Designing an antibody Fv against an Acinetobacter DUF2171 protein

The site on this Acinetobacter DUF2171 domain-containing protein poses a mixed chemical problem. Hydrophobic strand residues lie among charged ones, alongside a loop of small residues and an acidic stretch running into a helix. A binder has to cover the nonpolar surface while accommodating the polar groups around it.

Target sequence: MTTINVENIKSHADVIASCGTKVGEVDHLQGSDQIKLTKHGDGHHHLIPVSWVGEITDNKIVLTKDSQEVKDTWVEV

Starting Fv: VH: EVQLVESGAEVKKPGSSVKVSCKASGDSAISLTSSWVRQAPGQGLEWMGGIIYLIDRENYAQKFQGRVTITADESTSTAYMELSSLRSEDTAVYYCARLVEYEDEETGEEVEKLVWGQGTTVTVSS VL: QSALTQPASVSGSLGQSVTISCTGSSSDIGYSSIRSWYQQHPGKAPNLMIYDTNRASGVSNRFSGSKSGNTASLTISGLQAEDEADYYCSSHGRFGALVFGGGTKLTVL

The two are predicted to dock like this:
């Protein structure tokens, strides 16, 4: 299992679900284990856990969960 | 609506290669992936591999790693699948499938739909 | 073997209802996200019927989808002869992978 270096989670990076859908952009790392996303089309920010990150490539964050599961379980803030 | 048209049927000898094309046409819906799925006679659907456009990344099923190459040409809206070192077990219908994003009319939310080509029959016989 | 388990066959009489199940293993990514159901008639490409629990555009309201835990279900009510087909469930894997169930042959009696 690949260990994710949280220092590579950069502001403005695209966040891509496992299905290939963009679900947001990184606003900032919140604490050591949460990623706050920029405001979504619903007008709210969302938090996702760093544990959902499967890979970081070309300043893109690729998640292990598909877009529906992300949107069903991410935390609105 | 997006429509996918695949290249015509192929008859191949063992040990050769086949390259199937898949041309997309229709509206300007956002493409998320292009995938290839095959179906041997009397069998189920088997994903071979695909490309995620947003990250420009190919991914292949372990079974086909090293024998399959999937590419795309955005200028012609065409994806390609090449399978090498053909065997009789590779006789199947090869479908291209494109994951596209559209907006749900009732909720206004983005929804994903997998659109399929008509299938390309590849027969591998000695 | 597929990571999504479907019965090999189901049958029902004209006008009745049938339900086709699809169960994921707890170790697979996307189990709670068994995403789609496809209908496939012989010699034809698969046709999307249900995405998540919603009917695809143009699909009869006789088709409905539901999910509970690791199991998704496709229910077809008011069975008609043309419903006789193979049905596949699917989910997403990592990096754009697609995972399909083994398929269920529906026979309309």
């Amino acid at each position: 299992m690949t260990t994710i270096n949280v220092e590579n989670i950069k502001s403005h990076a695209d966040v891509i679900a496992s299905c290939g859908t963009k679900v947001g952009e990184v606003d900032h790392l919140q604490g050591s284990d949460q990623i706050k996303l920029t405001k979504h089309g619903d007008g709210h920010h969302h938090l996702i856990p760093v544990s959902w990150v499967g890979e970081i490539t070309d300043n893109k964050i690729v998640l292990t969960k598909d877009s529906q599961e992300v949107k069903d379980t991410w935390v609105e803030v | 609506e997006v429509q996918l048209v695949e290249s015509g049927a192929e008859v191949k000898k063992p040990g050769s290669s086949v390259k199937v094309s898949c041309k997309a046409s229709g509206d300007s819906a956002i493409s998320l992936t292009s995938s290839w799925v095959r179906q041997a006679p009397g069998q189920g659907l088997e994903w071979m591999g695909g490309i995620i456009y947003l990250i420009d990344r190919e991914n292949y099923a372990q079974k086909f790693q090293g024998r399959v190459t999937i590419t795309a040409d955005e200028s012609t809206s065409t994806a390609y699948m090449e399978l090498s070192s053909l065997r009789s077990e590779d006789t199947a219908v090869y479908y291209c499938a494109r994951l596209v994003e559209y907006e749900d009319e009732e909720t206004g939310e983005e929804v994903e739909k997998l659109v399929w080509g008509q299938g390309t029959t590849v027969t591998v016989s000695s | 073997q597929s990571a999504l388990t479907q019965p090999a066959s189901v049958s029902g009489s004209l006008g009745q209802s049938v339900t086709i199940s699809c169960t994921g293993s707890s170790s697979d990514i996307g189990y709670s996200s068994i995403r789609s159901w496809y209908q496939q008639h012989p010699g034809k490409a698969p046709n999307l019927m249900i995405y998540d629990t919603n009917r695809a555009s143009g699909v009869s309201n006789r088709f409905s989808g539901s999910k509970s835990g690791n199991t998704a279900s496709l229910t077809i009510s008011g069975l008609q002869a043309e419903d006789e087909a193979d049905y596949y469930c699917s989910s997403h894997g990592r990096f754009g992978a697609l995972v399909f169930g083994g398929g269920t042959k529906l026979t309309v009696l």

Numbering is sequential along each chain, and binder residues carry a VH or VL label. Initially, CDR-H2 covers target I16 and V62, CDR-L3 meets target S18 and C19, and CDR-L1 reaches target E69. All structures and binding changes here are predictions, not measurements.

1. VH L54Q, in CDR-H2, is predicted to bind much more weakly than the start. The leucine rests against target I16 and K22, whereas the glutamine variant cannot be placed reliably. Losing nonpolar packing is a plausible cause, though no dependable structure confirms it.

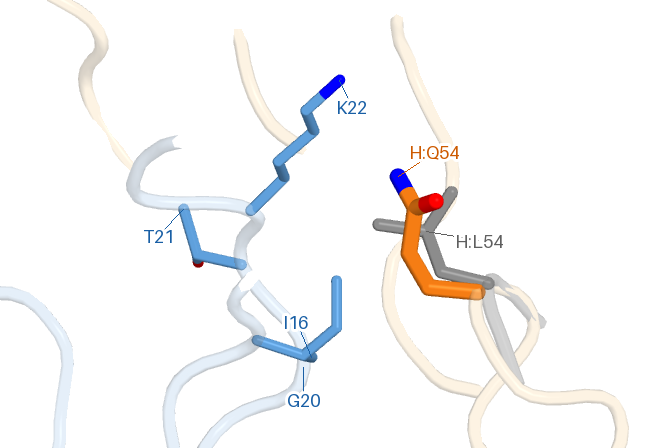
VH L54Q, with the old side chain in gray, the new in orange, and target I16, G20, T21 and K22 in blue. The close-ups each come from a single predicted structure, whose polar contacts are dashed; the text counts only contacts that most of the models share.

2. VL S33T/D52S leaves predicted affinity about unchanged. In CDR-L1, threonine keeps serine's contact with target E69, touches Q68, and hydrogen-bonds to E69 and, through backbone, D66. In CDR-L2, serine hydrogen-bonds to target Q68, which aspartate only grazes. These bonds may merely replace bonds to water, and neither edit is kept.

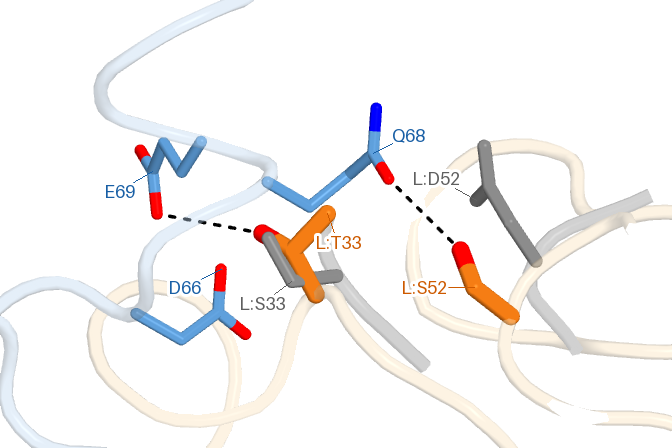
VL S33T/D52S beside target D66, Q68 and E69.

3. VH L54W is predicted to bind about as tightly as the start. Tryptophan lies against target I16 and K22, just as leucine does. Taken with the glutamine result, this suggests that nonpolar character matters here and extra bulk adds little. Leucine stays.

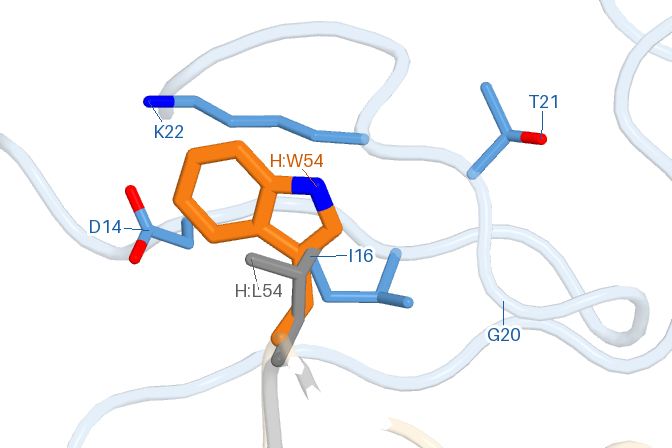
VH L54W with target D14, I16, G20, T21 and K22.

4. With VL I29T/F95Y, predicted affinity decreases. The CDR-L3 tyrosine retains phenylalanine's packing against target E55 and V62 and adds a hydrogen bond to E55. Neither residue at VL 29 touches the target consistently, so the contacts don't explain the loss. Threonine might support CDR-L1 less well, or the tyrosine hydroxyl might be costly to bury. Both are dropped.

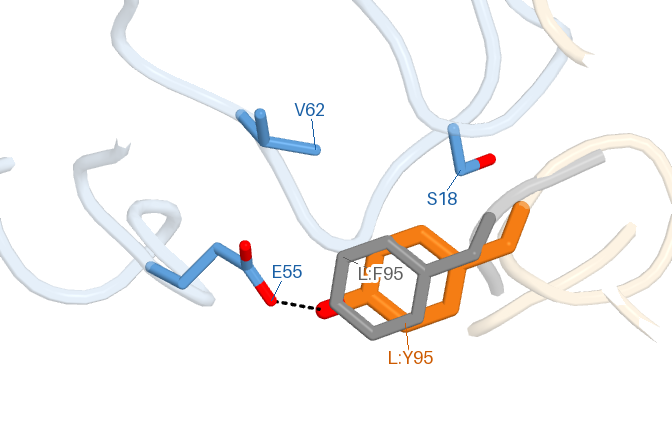
VL F95Y near target S18, E55 and V62.

5. VL D52Q makes no appreciable difference to predicted affinity. The longer, neutral glutamine settles against target Q68, which aspartate hardly reaches. That contact seems worth little, and the start remains the best design so far.

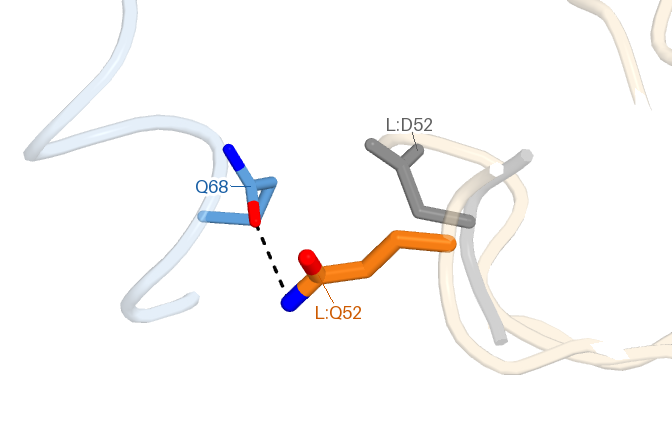
VL D52Q beside target Q68.

6. VL R35E, in CDR-L1, is predicted to bind more weakly. Arginine has no stable target contact at this stage, but glutamate puts a negative charge near target D66. Repulsion between the carboxylates is the likely cost, and arginine is retained.

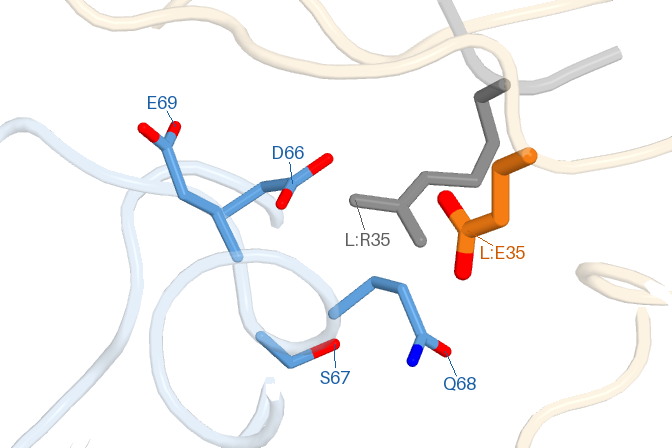
VL R35E with target D66, S67, Q68 and E69.

7. VL I34A, also in CDR-L1, is predicted to bind more tightly. Isoleucine makes no lasting target contact, while alanine forms a backbone hydrogen bond to target D66 and touches Q68. VL D52 also gains packing against target Q68, and VH I55 against target I16. A smaller side chain may let the loop sit closer. This candidate becomes the best design so far.

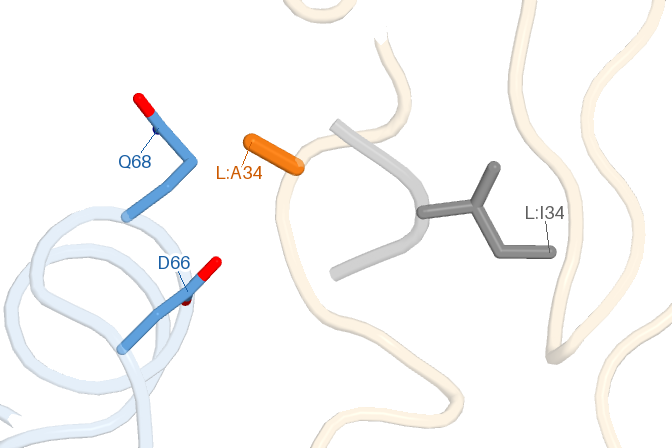
VL I34A near target D66 and Q68, with the old binder laid onto the new pose.

8. Adding VH I55L/VL H92F increases predicted affinity. Both positions keep their partners: target I16, K60 and V62 for the CDR-H2 leucine, and target C19 for the CDR-L3 phenylalanine. Elsewhere, VH L99 reaches target C19 and VL R35 gains packing and a salt bridge with target D66, while VL A34 loses target Q68. A less polar ring may suit the cysteine, but neither edit is tested alone. Both carry forward into the best design so far.

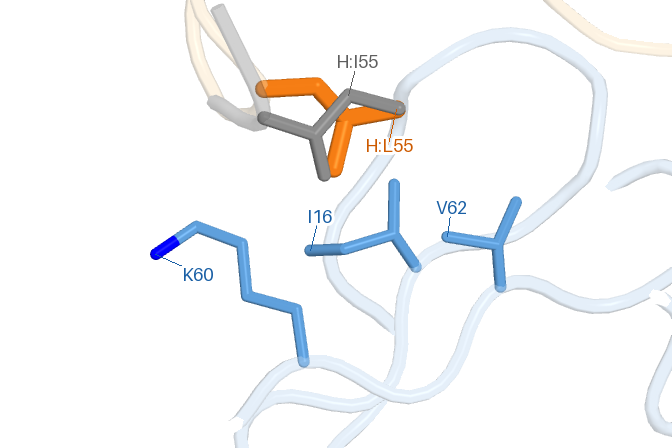
VH I55L with target I16, K60 and V62.

9. VH L99T/VL G30S is predicted to bind more weakly than candidate 8. In CDR-H3, the shorter, more polar threonine gives up leucine's contact with target C19. In CDR-L1, serine meets target K65, where glycine only brushes T64 and K65. VL R35 loses its packing against target D66, and VL G93 its backbone hydrogen bond to target S18. The losses apparently outweigh the gain, and the pair is discarded.

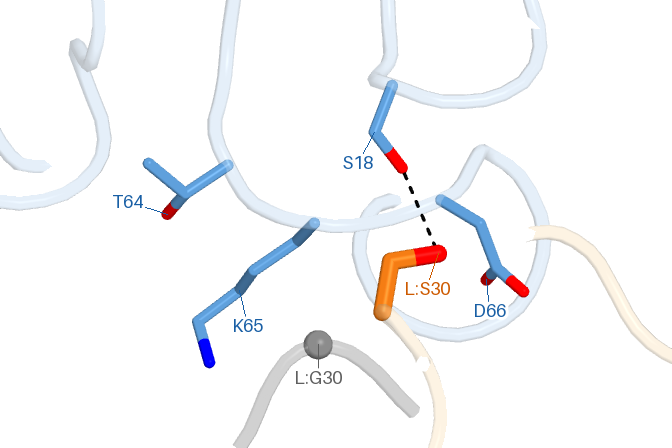
VL G30S near target S18, T64, K65 and D66, with the old binder laid onto the new pose.

10. Predicted affinity decreases sharply with VL D52E/G93I. The aspartate sits near the like charge of target D72, while glutamate leans on target Q68. In CDR-L3, isoleucine forfeits glycine's backbone hydrogen bond to target S18. VH L99 also leaves target C19, and VL F95 leaves target V62. A branched side chain may distort the loop, though the glutamate could contribute. Neither is kept.

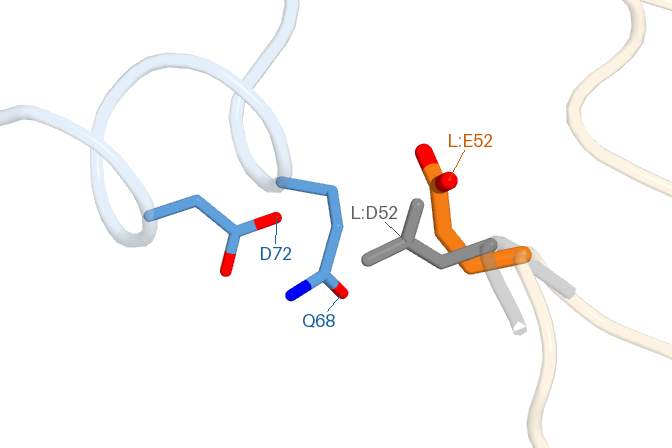
VL D52E beside target Q68 and D72.

11. VL G93I/F95N is predicted to bind more weakly. Glycine's bond to target S18 again disappears, as does phenylalanine's packing against target E55 and V62, and both new residues merely skim S18. VL R35 loses packing against target D66 too. Suspicion grows around VL G93I, although it is never isolated. Candidate 8 stands.

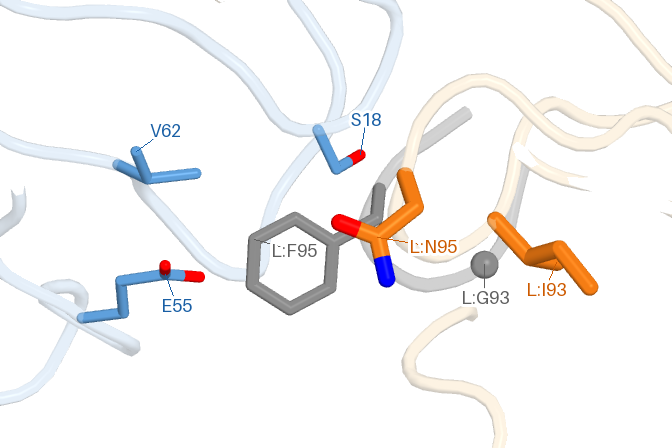
VL G93I/F95N with target S18, E55 and V62.

12. VH R57N/VL F92R brings a large decrease in predicted affinity. In CDR-H2, the short, neutral asparagine loses arginine's salt bridge to target E55. The new VL arginine still touches target C19, but puts charge where a nonpolar ring was. VH L99 and VL R35 lose packing against target C19 and D66 respectively, and VL G93 its bond to target S18. Either edit could be responsible, and both are dropped.

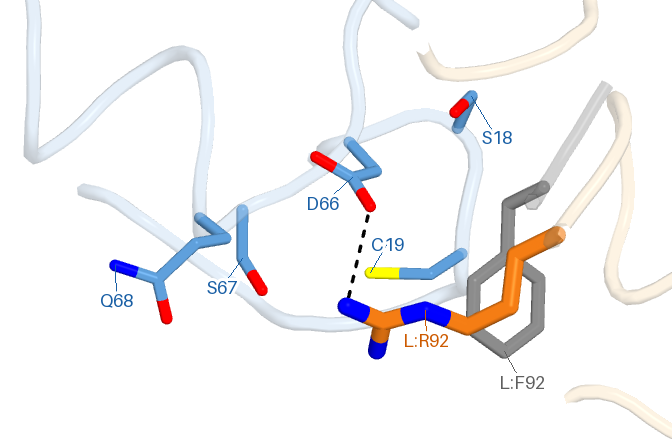
VL F92R among target S18, C19, D66, S67 and Q68.

13. VL R35I/R94L is predicted to bind far more weakly. In the best design so far, VL R35 lies against target D66, Q68 and E69 and forms salt bridges with D66, E69 and D72. Isoleucine keeps none of this. The CDR-L3 leucine preserves arginine's contact with target T64, and VL A34 regains target Q68. Lost charge pairing is the likeliest explanation, and both arginines stay.

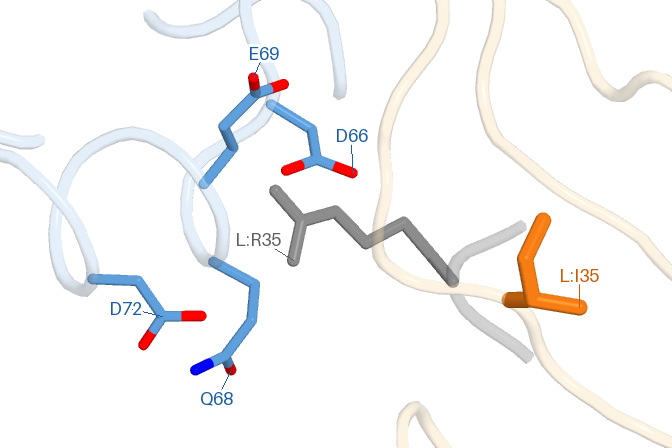
VL R35I with target D66, Q68, E69 and D72.

14. With VL R35N/R94G, predicted affinity decreases steeply. Asparagine fails to hold the acidic patch, and glycine trades packing against target T64 for a glancing touch of S18. VL Y31 gains target E69, but VH L99, VL G93 and VL F95 lose interactions with target C19, S18 and E55 respectively. Polarity seems a poor substitute for charge, though glycine may also loosen CDR-L3. The pair is set aside.

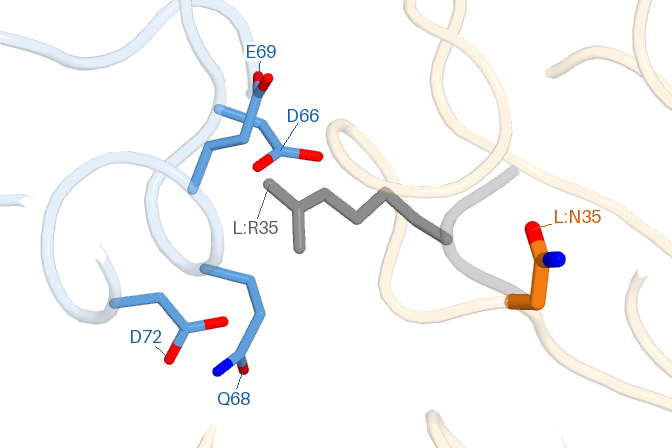
VL R35N with target D66, Q68, E69 and D72.

15. VH L32I/VL F95L is predicted to bind more tightly than candidate 8. In CDR-H1, isoleucine extends leucine's contact with target T21 to G20. The VL leucine gives up the ring's packing against target E55 and V62 but makes a backbone-to-backbone hydrogen bond with S18, while VH L99 loses target C19. A closer fit to the target loop's backbone may explain the gain, which belongs to the pair. Both are kept.

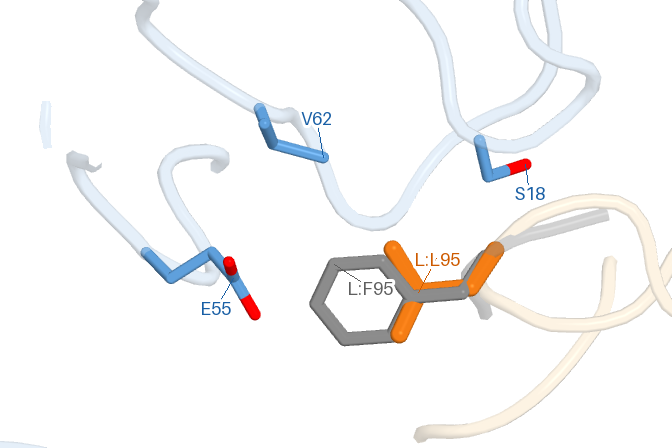
VL F95L near target S18, E55 and V62.

Candidate 15 is the best overall, carrying VH L32I/I55L and VL I34A/H92F/F95L. It is predicted to bind much more tightly than the start, with a confidently modelled interface.

Final Fv: VH: EVQLVESGAEVKKPGSSVKVSCKASGDSAISITSSWVRQAPGQGLEWMGGIIYLLDRENYAQKFQGRVTITADESTSTAYMELSSLRSEDTAVYYCARLVEYEDEETGEEVEKLVWGQGTTVTVSS VL: QSALTQPASVSGSLGQSVTISCTGSSSDIGYSSARSWYQQHPGKAPNLMIYDTNRASGVSNRFSGSKSGNTASLTISGLQAEDEADYYCSSFGRLGALVFGGGTKLTVL

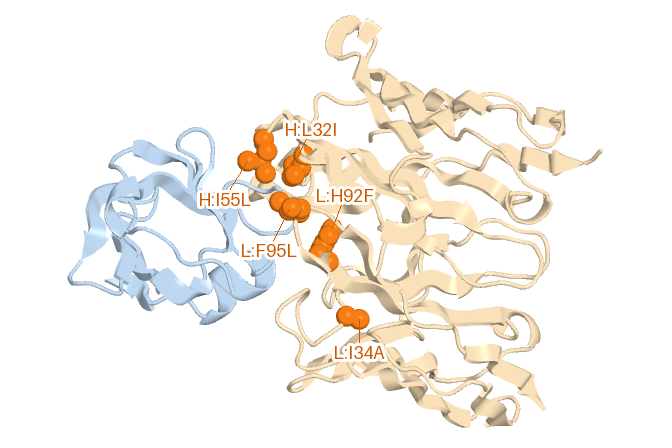
The final complex, with the target in pale blue, the binder in pale orange, and side chains that differ from the start as orange spheres.

For this target, the predictions favor nonpolar side chains at VH 54 and 55 over target I16, K22, K60 and V62, and isoleucines at VH 32 and 52 against target G20. They favor arginines at VL 35 and VH 57, facing target D66 and E55, while the unedited VH E112 hydrogen-bonds to target T21 and S67. The preferred CDR-L3 sets phenylalanine at VL 92 against target C19 and holds target S18 through the backbones of VL G93, L95 and G96. In CDR-L1, a small residue suits VL 34.

The predictions argue against glutamine at VH 54 and an acid at VL 35. On the less direct evidence of paired edits, they also disfavor bulk at VL 93, positive charge at VL 92 and removing the interface arginines. Extra polar contacts around target Q68 do not by themselves raise predicted affinity.